The target is the antitoxin Xre/MbcA/ParS-like toxin-binding domain-containing protein from the Pseudomonas syringae group.

Target sequence: MVASERVDRVAIIASHALRVLETPERAGKWLITRNTALGGHTPLHLCDTAIGSAQVHQALEACVRT

Starting nanobody, numbered sequentially along its chain: QVQLVESGGGVVQPGRSLRLSCAASGSTGGIVLMGWYRQAPGKQRELVASITIRGTDINYADSVKGRFTISRDNSKNTMYLQMNSLKPEDTAVYYCYAIYIPEDPEYDDGKPSYWGQGTQVTVSS

Predicted complex (target, then binder):
């Protein structure tokens, strides 16, 4: 894994989480918390891959619909 | 730990400009995004702008688009907010914030977010 690619994936997810969850505290906490909708993984862990990052984006969009 | 220090606030007339700075220090390697909030008297806090650490994603509140520009100088670990065409409704305390992601959550006890002390911006004739 190229370190700059992961840094960019994590940063983009943090930006998305901030828009959805509205505060930096919620966004930062969400990224490091295990999530049942993500198979018990943390969003941060899933950012190791592009596929995992896409799952995290989808999970955030699901929060908006509710 | 991370410390964020704002500067550049003040009292200006409508239509003028100010530039806010936010210097980050300490263990800053976990910062992935920085930005600005503001809170006017009697109002809810408002997200103003955000920028990812490598500048790959920048977002603005609709109320400031076209007037405010967020930027970062990586060599100085400092974020800026250029505020042009200031209006009385921009009057608020402006806070710098950062989202922090630990490199190893088991061994890095950094908090998920950090805030500065706030700097007052007053736009009044």
């Amino acid at each position: 894994m190229v370190a700059s690619e992961r840094v960019d994936r994590v940063a983009i997810i943090a930006s998305h989480a901030l828009r959805v969850l509205e505060t930096p505290e919620r966004a930062g906490k969400w990224l490091i918390t295990r999530n049942t909708a993500l198979g018990g993984h943390t969003p941060l862990h899933l950012c190791d891959t592009a596929i995992g990052s896409a799952q995290v984006h989808q999970a955030l969009e699901a929060c908006v619909r509710t | 730990q991370v410390q964020l220090v704002e500067s550049g606030g003040g009292v200006v007339q409508p239509g003028r400009s100010l530039r806010l700075s936010c210097a980050a220090s300490g263990s800053t390697g976990g910062i992935v995004l920085m930005g600005w909030y503001r809170q006017a008297p009697g109002k809810q806090r408002e997200l103003v702008a955000s920028i990812t650490i490598r500048g790959t994603d920048i977002n603005y509140a609709d109320s400031v688009k076209g007037r405010f520009t967020i930027s970062r100088d990586n060599s100085k670990n400092t974020m800026y907010l250029q505020m042009n065409s200031l209006k009385p409704e921009d009057t608020a305390v402006y806070y710098c914030y950062a989202i922090y992601i630990p490199e190893d959550p088991e061994y890095d006890d950094g908090k998920p977010s950090y805030w500065g002390q706030g700097t007052q911006v007053t736009v009044s004739s």

All structures and binding effects described here were computed, and none was measured in an experiment.

The first mutant carried D57M, in the binder's CDR2. The aspartate had packed against target I12, hydrogen-bonded to S15 and formed a salt bridge with R19. There was reason to expect that D57M left binding about as strong as before. Methionine kept only the I12 contact, while binder I101 picked up target I32. Exposed polar bonds compete with water, which may explain why losing them cost little. The starting design remained the current lead.

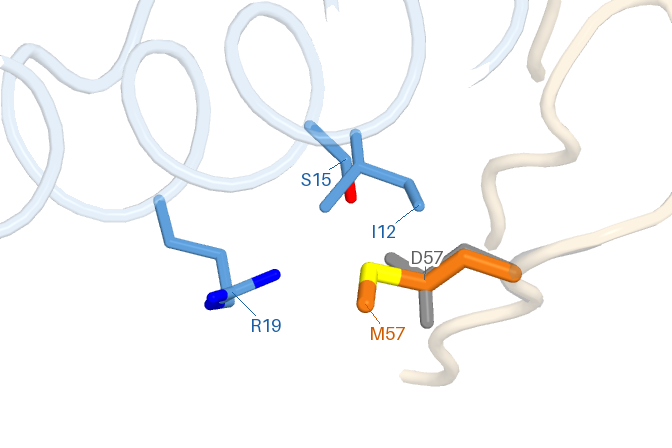
D57M, with the old side chain in gray, the new one in orange, and target I12, S15 and R19 in blue. Dashes in these pictures mark polar contacts in a single prediction; the description keeps to bonds found in a majority of the models.

Next came D57M+N59K, which also replaced a CDR2 asparagine that had hydrogen-bonded to target S15. Under this pair, the modelled interface became stronger, and the mutant became the current lead. M57 again touched target I12, and binder L33 gained A14. Since D57M alone had been neutral, N59K apparently made the difference in this setting. The contacts did not explain why: the lysine lost the hydrogen bond and placed a positive charge near target R19.

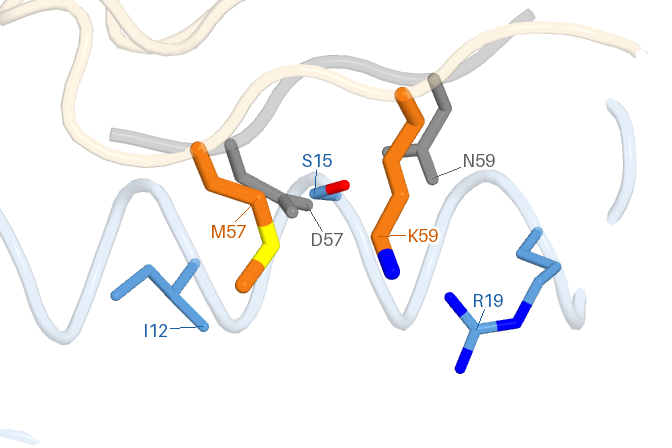
D57M+N59K beside target I12, S15 and R19.

P112T changed a CDR3 proline that had rested on target G28. Predicted affinity improved over the current lead, and the mutation was kept. Threonine retained G28, added target I32 and hydrogen-bonded to the backbone of K29, while binder P105 also reached I32. With both a methyl and a hydroxyl, threonine probably suited a helix surface offering nonpolar patches beside exposed backbone.

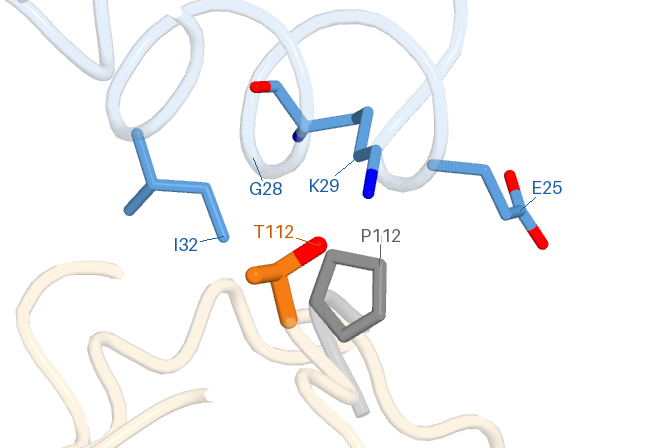
P112T with target E25, G28, K29 and I32.

V32W+T52I+T112F altered all three binder loops. V32 and T52 had both leaned on target A11, and T112 had contacted G28, K29 and I32. There was reason to expect much weaker binding, and the mutant was set aside. The complex could not be modelled with confidence. Crowding by the larger side chains was plausible, but no single mutation could be blamed.

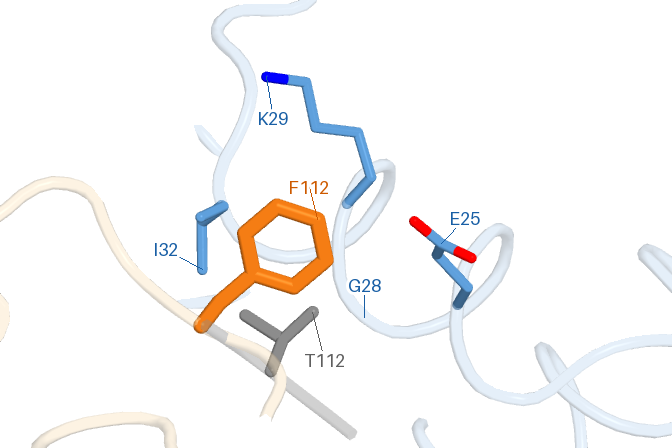
T112F with target E25, G28, K29 and I32.

In I53Y+I101Y+P105I, the CDR2 residue I53 had only grazed target V7, while in CDR3, I101 had packed against target L31 and L44, and P105 against I32. The predicted interface became much weaker, so the current lead stood. Y101 touched target V10, G28, L31, I32 and L44 and hydrogen-bonded to the G28 backbone, but Y53 found no stable partner and I105 only brushed I32. A wider footprint at one position was no guarantee of a better design.

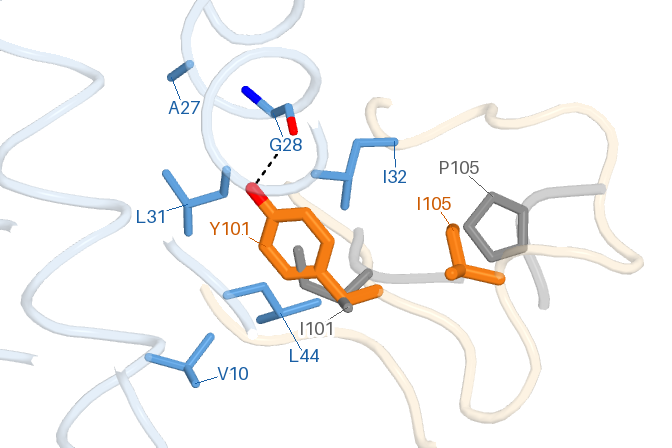
I101Y+P105I with target V10, A27, G28, L31, I32 and L44.

S113G removed a CDR3 side chain that had sat against target P24 and E25. Computed affinity declined from the current lead, and serine stayed. Glycine scarcely reached either residue, although binder I101 gained target I32 and T112 bonded to the E25 backbone. The deletion probably left a small gap and made the loop more flexible.

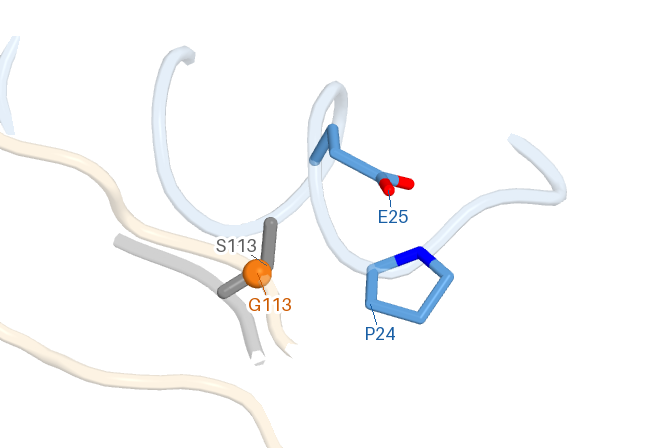
S113G beside target P24 and E25.

I53V+Y100K+S113A combined mutations at I53, which had skimmed target V7, at Y100 in CDR3, which had no lasting contact, and at S113, which had rested on target P24 and E25. There was reason to expect stronger binding, and all three were carried into the current lead. A113 kept both contacts, V53 lightly touched target V7 and A11, and K100 stayed off the target. Binder L33 gained target L18, while I99 lost A14 and P105 lost I32. A methyl seemed sufficient at 113, though the gain could not be assigned to any one mutation.

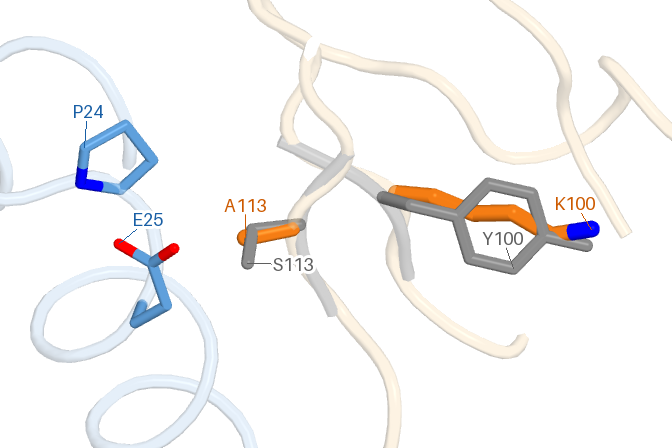
S113A and Y100K, with target P24 and E25.

P105M replaced a CDR3 proline that now had no consistent target contact. The modelled interface became neither stronger nor weaker, and the mutation was not kept. Methionine just reached target L44, probably too lightly to bury much nonpolar surface.

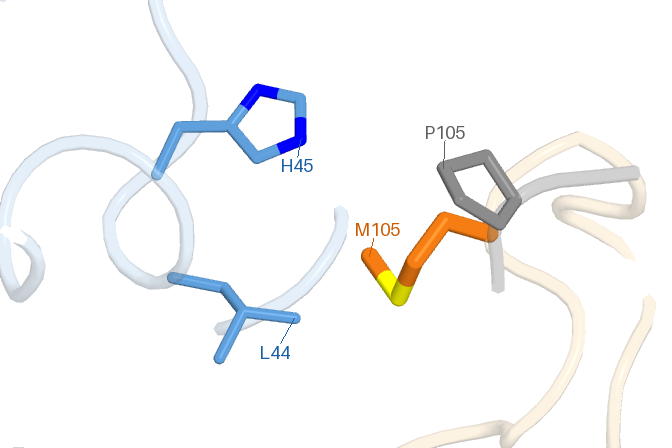
P105M near target L44 and H45.

P102G+P105M+D108P reworked more of CDR3, where P102 had grazed target I32 and the other two residues had no regular partner. Predicted affinity showed no real departure from the current lead, which was retained. M105 now packed against target I32 and L44, while G102 and P108 stayed clear. The added packing may have been offset by changes in loop shape or flexibility.

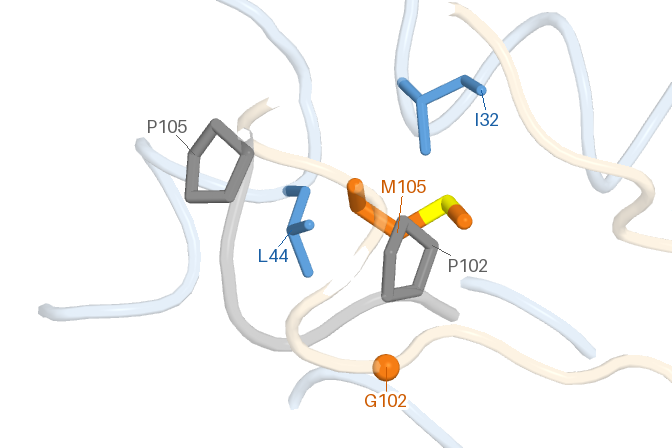
P105M and P102G, with target I32 and L44.

T28I changed a CDR1 threonine that lay off the interface. There was reason to expect much the same binding, and threonine was retained. Isoleucine did not engage the target either, so its extra hydrophobic surface presumably had nothing to pack against.

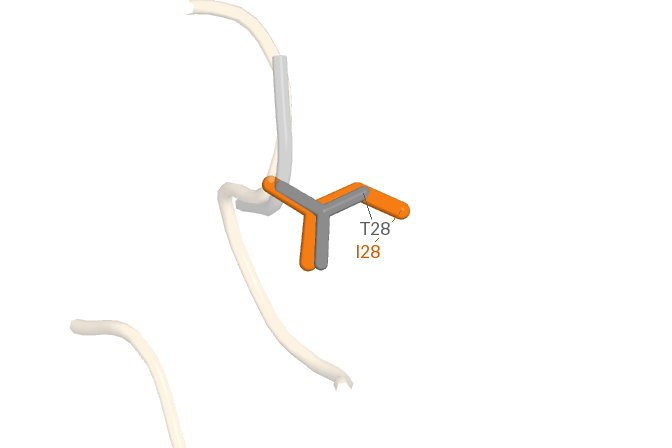
T28I, with no target residue close enough to be drawn.

M57H returned to the CDR2 position that had packed against target I12. Under this mutation, the predicted interface held about the same strength, leaving the current lead unchanged. Histidine also touched I12, as aspartate and methionine had, suggesting that this site accepted quite varied chemistry.

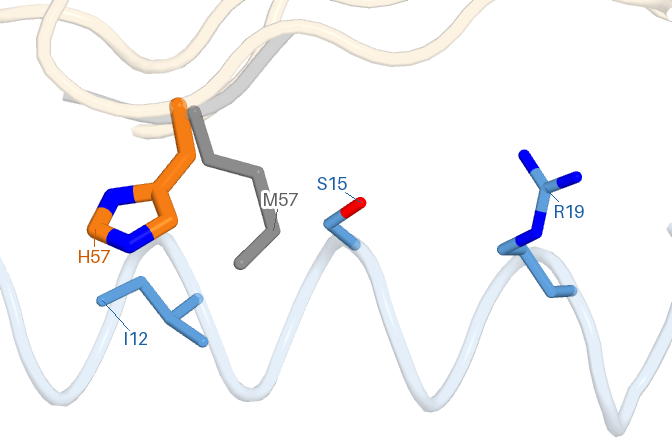
M57H with target I12, S15 and R19.

R54N+T56V+T112V affected two separate patches. In CDR2, R54 had lain against target S4, V7 and D8, forming a salt bridge with D8, which T56 also touched. T112 had packed on target G28 and I32 and bonded to the K29 backbone. Computed affinity fell far below the current lead, and the mutant was dropped. N54 made only a hydrogen bond to D8, V56 lost contact, and V112 kept its packing but had no hydroxyl for the backbone bond. Losing the arginine's reach and charge was a likely contributor, though the effects could not be separated.

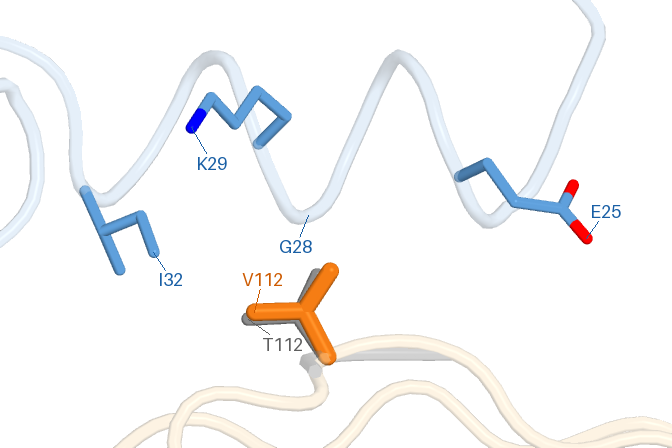
T112V with target E25, G28, K29 and I32.

A113L enlarged the CDR3 residue that had nestled against target P24 and E25. There was reason to expect far weaker binding, so alanine stayed. Leucine touched the same residues and binder I101 gained target V10, but T112 lost its bond to K29, R54 lost V7 and T56 lost D8. Such distant losses suggested that leucine was too large for the space and shifted the whole binder.

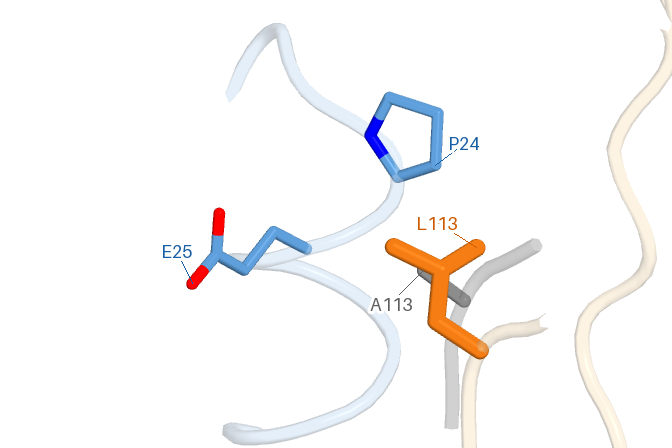
A113L against target P24 and E25.

S50G trimmed a CDR2 serine that had only just reached target S15. The modelled interface was essentially unchanged in strength, and the current lead stood. Glycine made no stable contact, and binder L33 lost its packing on target L18. The serine had probably contributed little.

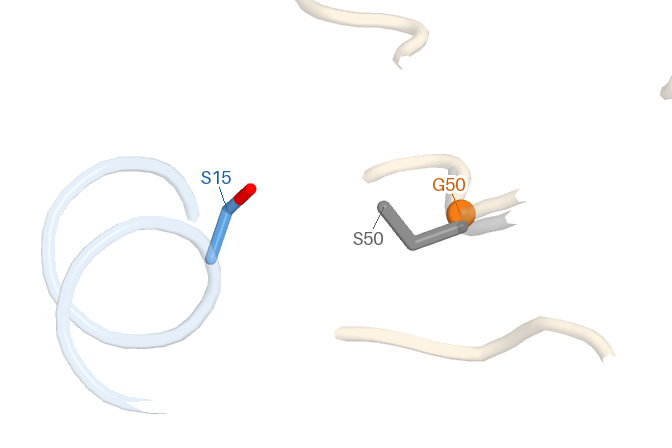
S50G near target S15.

I99F put an aromatic ring in place of a CDR3 isoleucine that had packed against target P24. Predicted affinity declined steeply from the current lead, and the mutation was discarded. Phenylalanine traded P24 for target A14, A27, G28 and L31, and binder I101 gained V10. However, framework Y37 lost its hydrogen bond to the target E22 backbone, framework L47 lost L18, and T56 lost D8. The ring probably wedged between the target's helices at the expense of the surrounding fit.

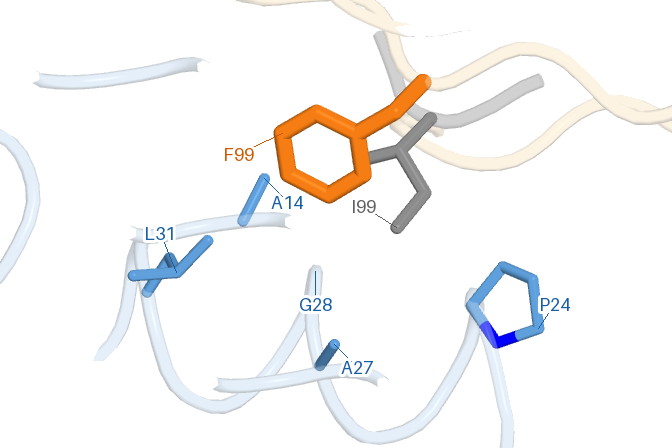
I99F with target A14, P24, A27, G28 and L31.

L33N+T52R+Y97A changed one residue in each loop. L33 had covered target A14, S15 and L18, T52 had touched A11, and Y97 had packed against L18 and P24. There was reason to expect much weaker binding, and none of the three was kept. N33 and A97 made only glancing contacts, while R52 reached target A11 and I12. Binder Y37 and L47 again lost their holds on target E22 and L18, and R54 no longer packed on D8, although I101 and P102 gained V10 and L44. Uncovering the hydrophobic patch around L18 was a plausible cause, but no mutation was tested alone.

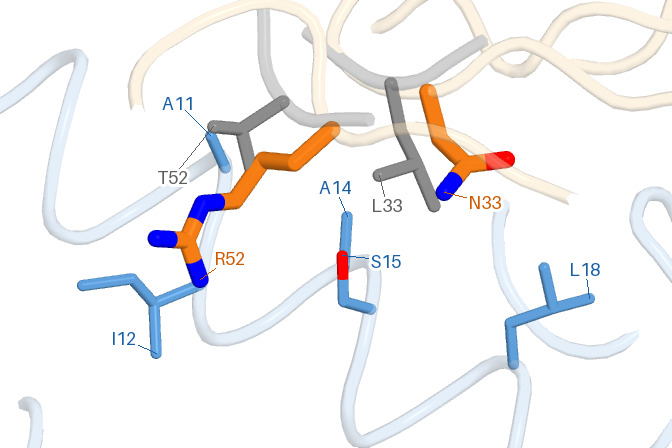
L33N and T52R, with target A11, I12, A14, S15 and L18.

T52I+T112I+A113T enlarged three binder residues: T52 on target A11, T112 on G28, K29 and I32, and A113 on P24 and E25. The predicted interface became far weaker, and the current lead remained. I52 added target I12 and I101 added V10, but I112 lacked the backbone bond and T113 lost E25. Binder L33, T56 and M57 also lost target L18, D8 and I12, respectively. Crowding at 113 would fit the leucine result, although the other mutations may have shared the blame.

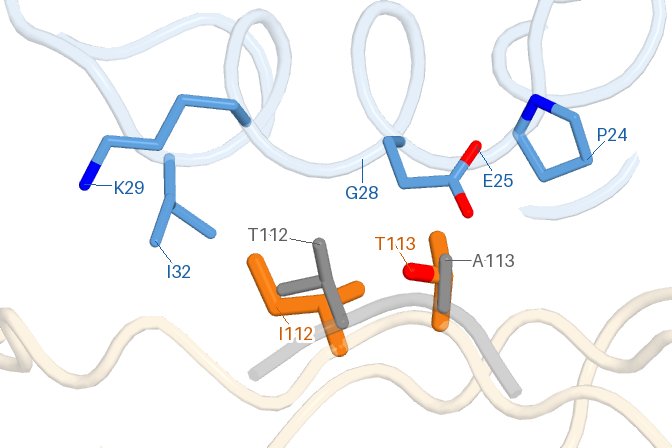
T112I and A113T, with target P24, E25, G28, K29 and I32.

V53I+M57L+K59N revisited CDR2, where V53 had brushed target V7 and A11, M57 had packed on I12, and K59 had sat near R19. Computed affinity stayed level with the current lead, so the mutant was not adopted. I53 grazed V7, L57 kept I12, and N59 recovered the hydrogen bond to target S15. Lysine at 59 therefore seemed dispensable in this combination, despite its earlier benefit.

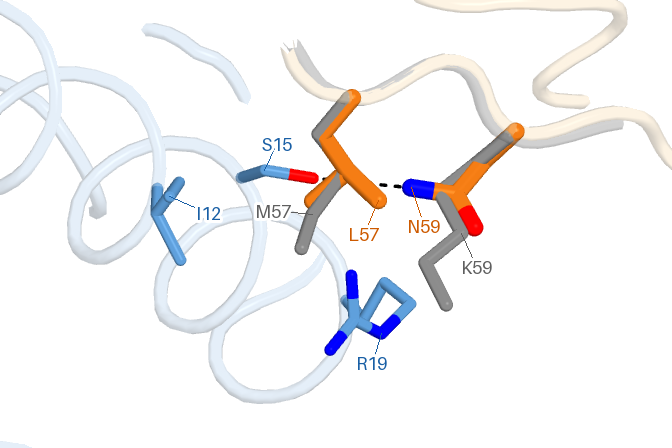
M57L and K59N, with target I12, S15 and R19.

P102G+D108P changed the CDR3 proline that had lightly touched target I32 and an aspartate with no lasting contact. There was reason to expect neither stronger nor weaker binding, and the current lead was kept. G102 skimmed target L44, P108 skimmed I32, and binder I101 gained I32. T112 lost its bond to the target K29 backbone, suggesting that this bond was not indispensable.

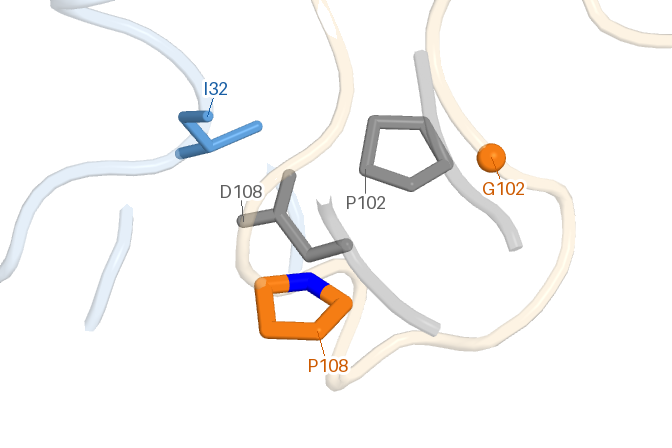
P102G+D108P near target I32.

The best design overall carried I53V+D57M+N59K+Y100K+P112T+S113A. It was predicted to bind far better than the starting nanobody, through a confidently modelled interface.

Final sequence: QVQLVESGGGVVQPGRSLRLSCAASGSTGGIVLMGWYRQAPGKQRELVASITVRGTMIKYADSVKGRFTISRDNSKNTMYLQMNSLKPEDTAVYYCYAIKIPEDPEYDDGKTAYWGQGTQVTVSS

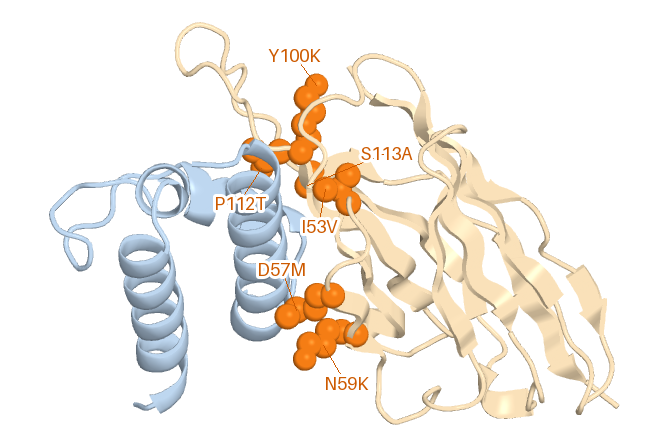
The whole final complex, with the target in pale blue, the binder in pale orange and the side chains that differ from the start as orange spheres.

The predictions favored a binder that covered the target's helices with closely fitting, mostly nonpolar side chains. Binder L33, L47 and Y97 gathered around target L18, while Y97, I99 and W115 packed on P24. Binder V32 and T52 met target A11, and I101 reached L31 and L44. Polar links came from R54, whose long, positive side chain paired with target D8, and from framework Y37 and W115, which bonded to the E22 backbone and to E25. Most of these positions were changed only in groups or not at all, so their individual worth remained uncertain.

The clearest predicted preferences lay in CDR3: threonine at 112, offering both packing and a hydroxyl, alanine or serine at 113, and isoleucine over phenylalanine at 99. Position 57 tolerated varied side chains, and the preference for lysine at 59 seemed to depend on its neighbors. Mutations tried at 28, 50, 102 and 108, and methionine at 105, made little difference. The predictions argued against glycine or a bulky residue at 113, against stripping the cover from target L18 or the salt bridge from D8, and against larger side chains that gained local contacts while loosening the rest of the interface.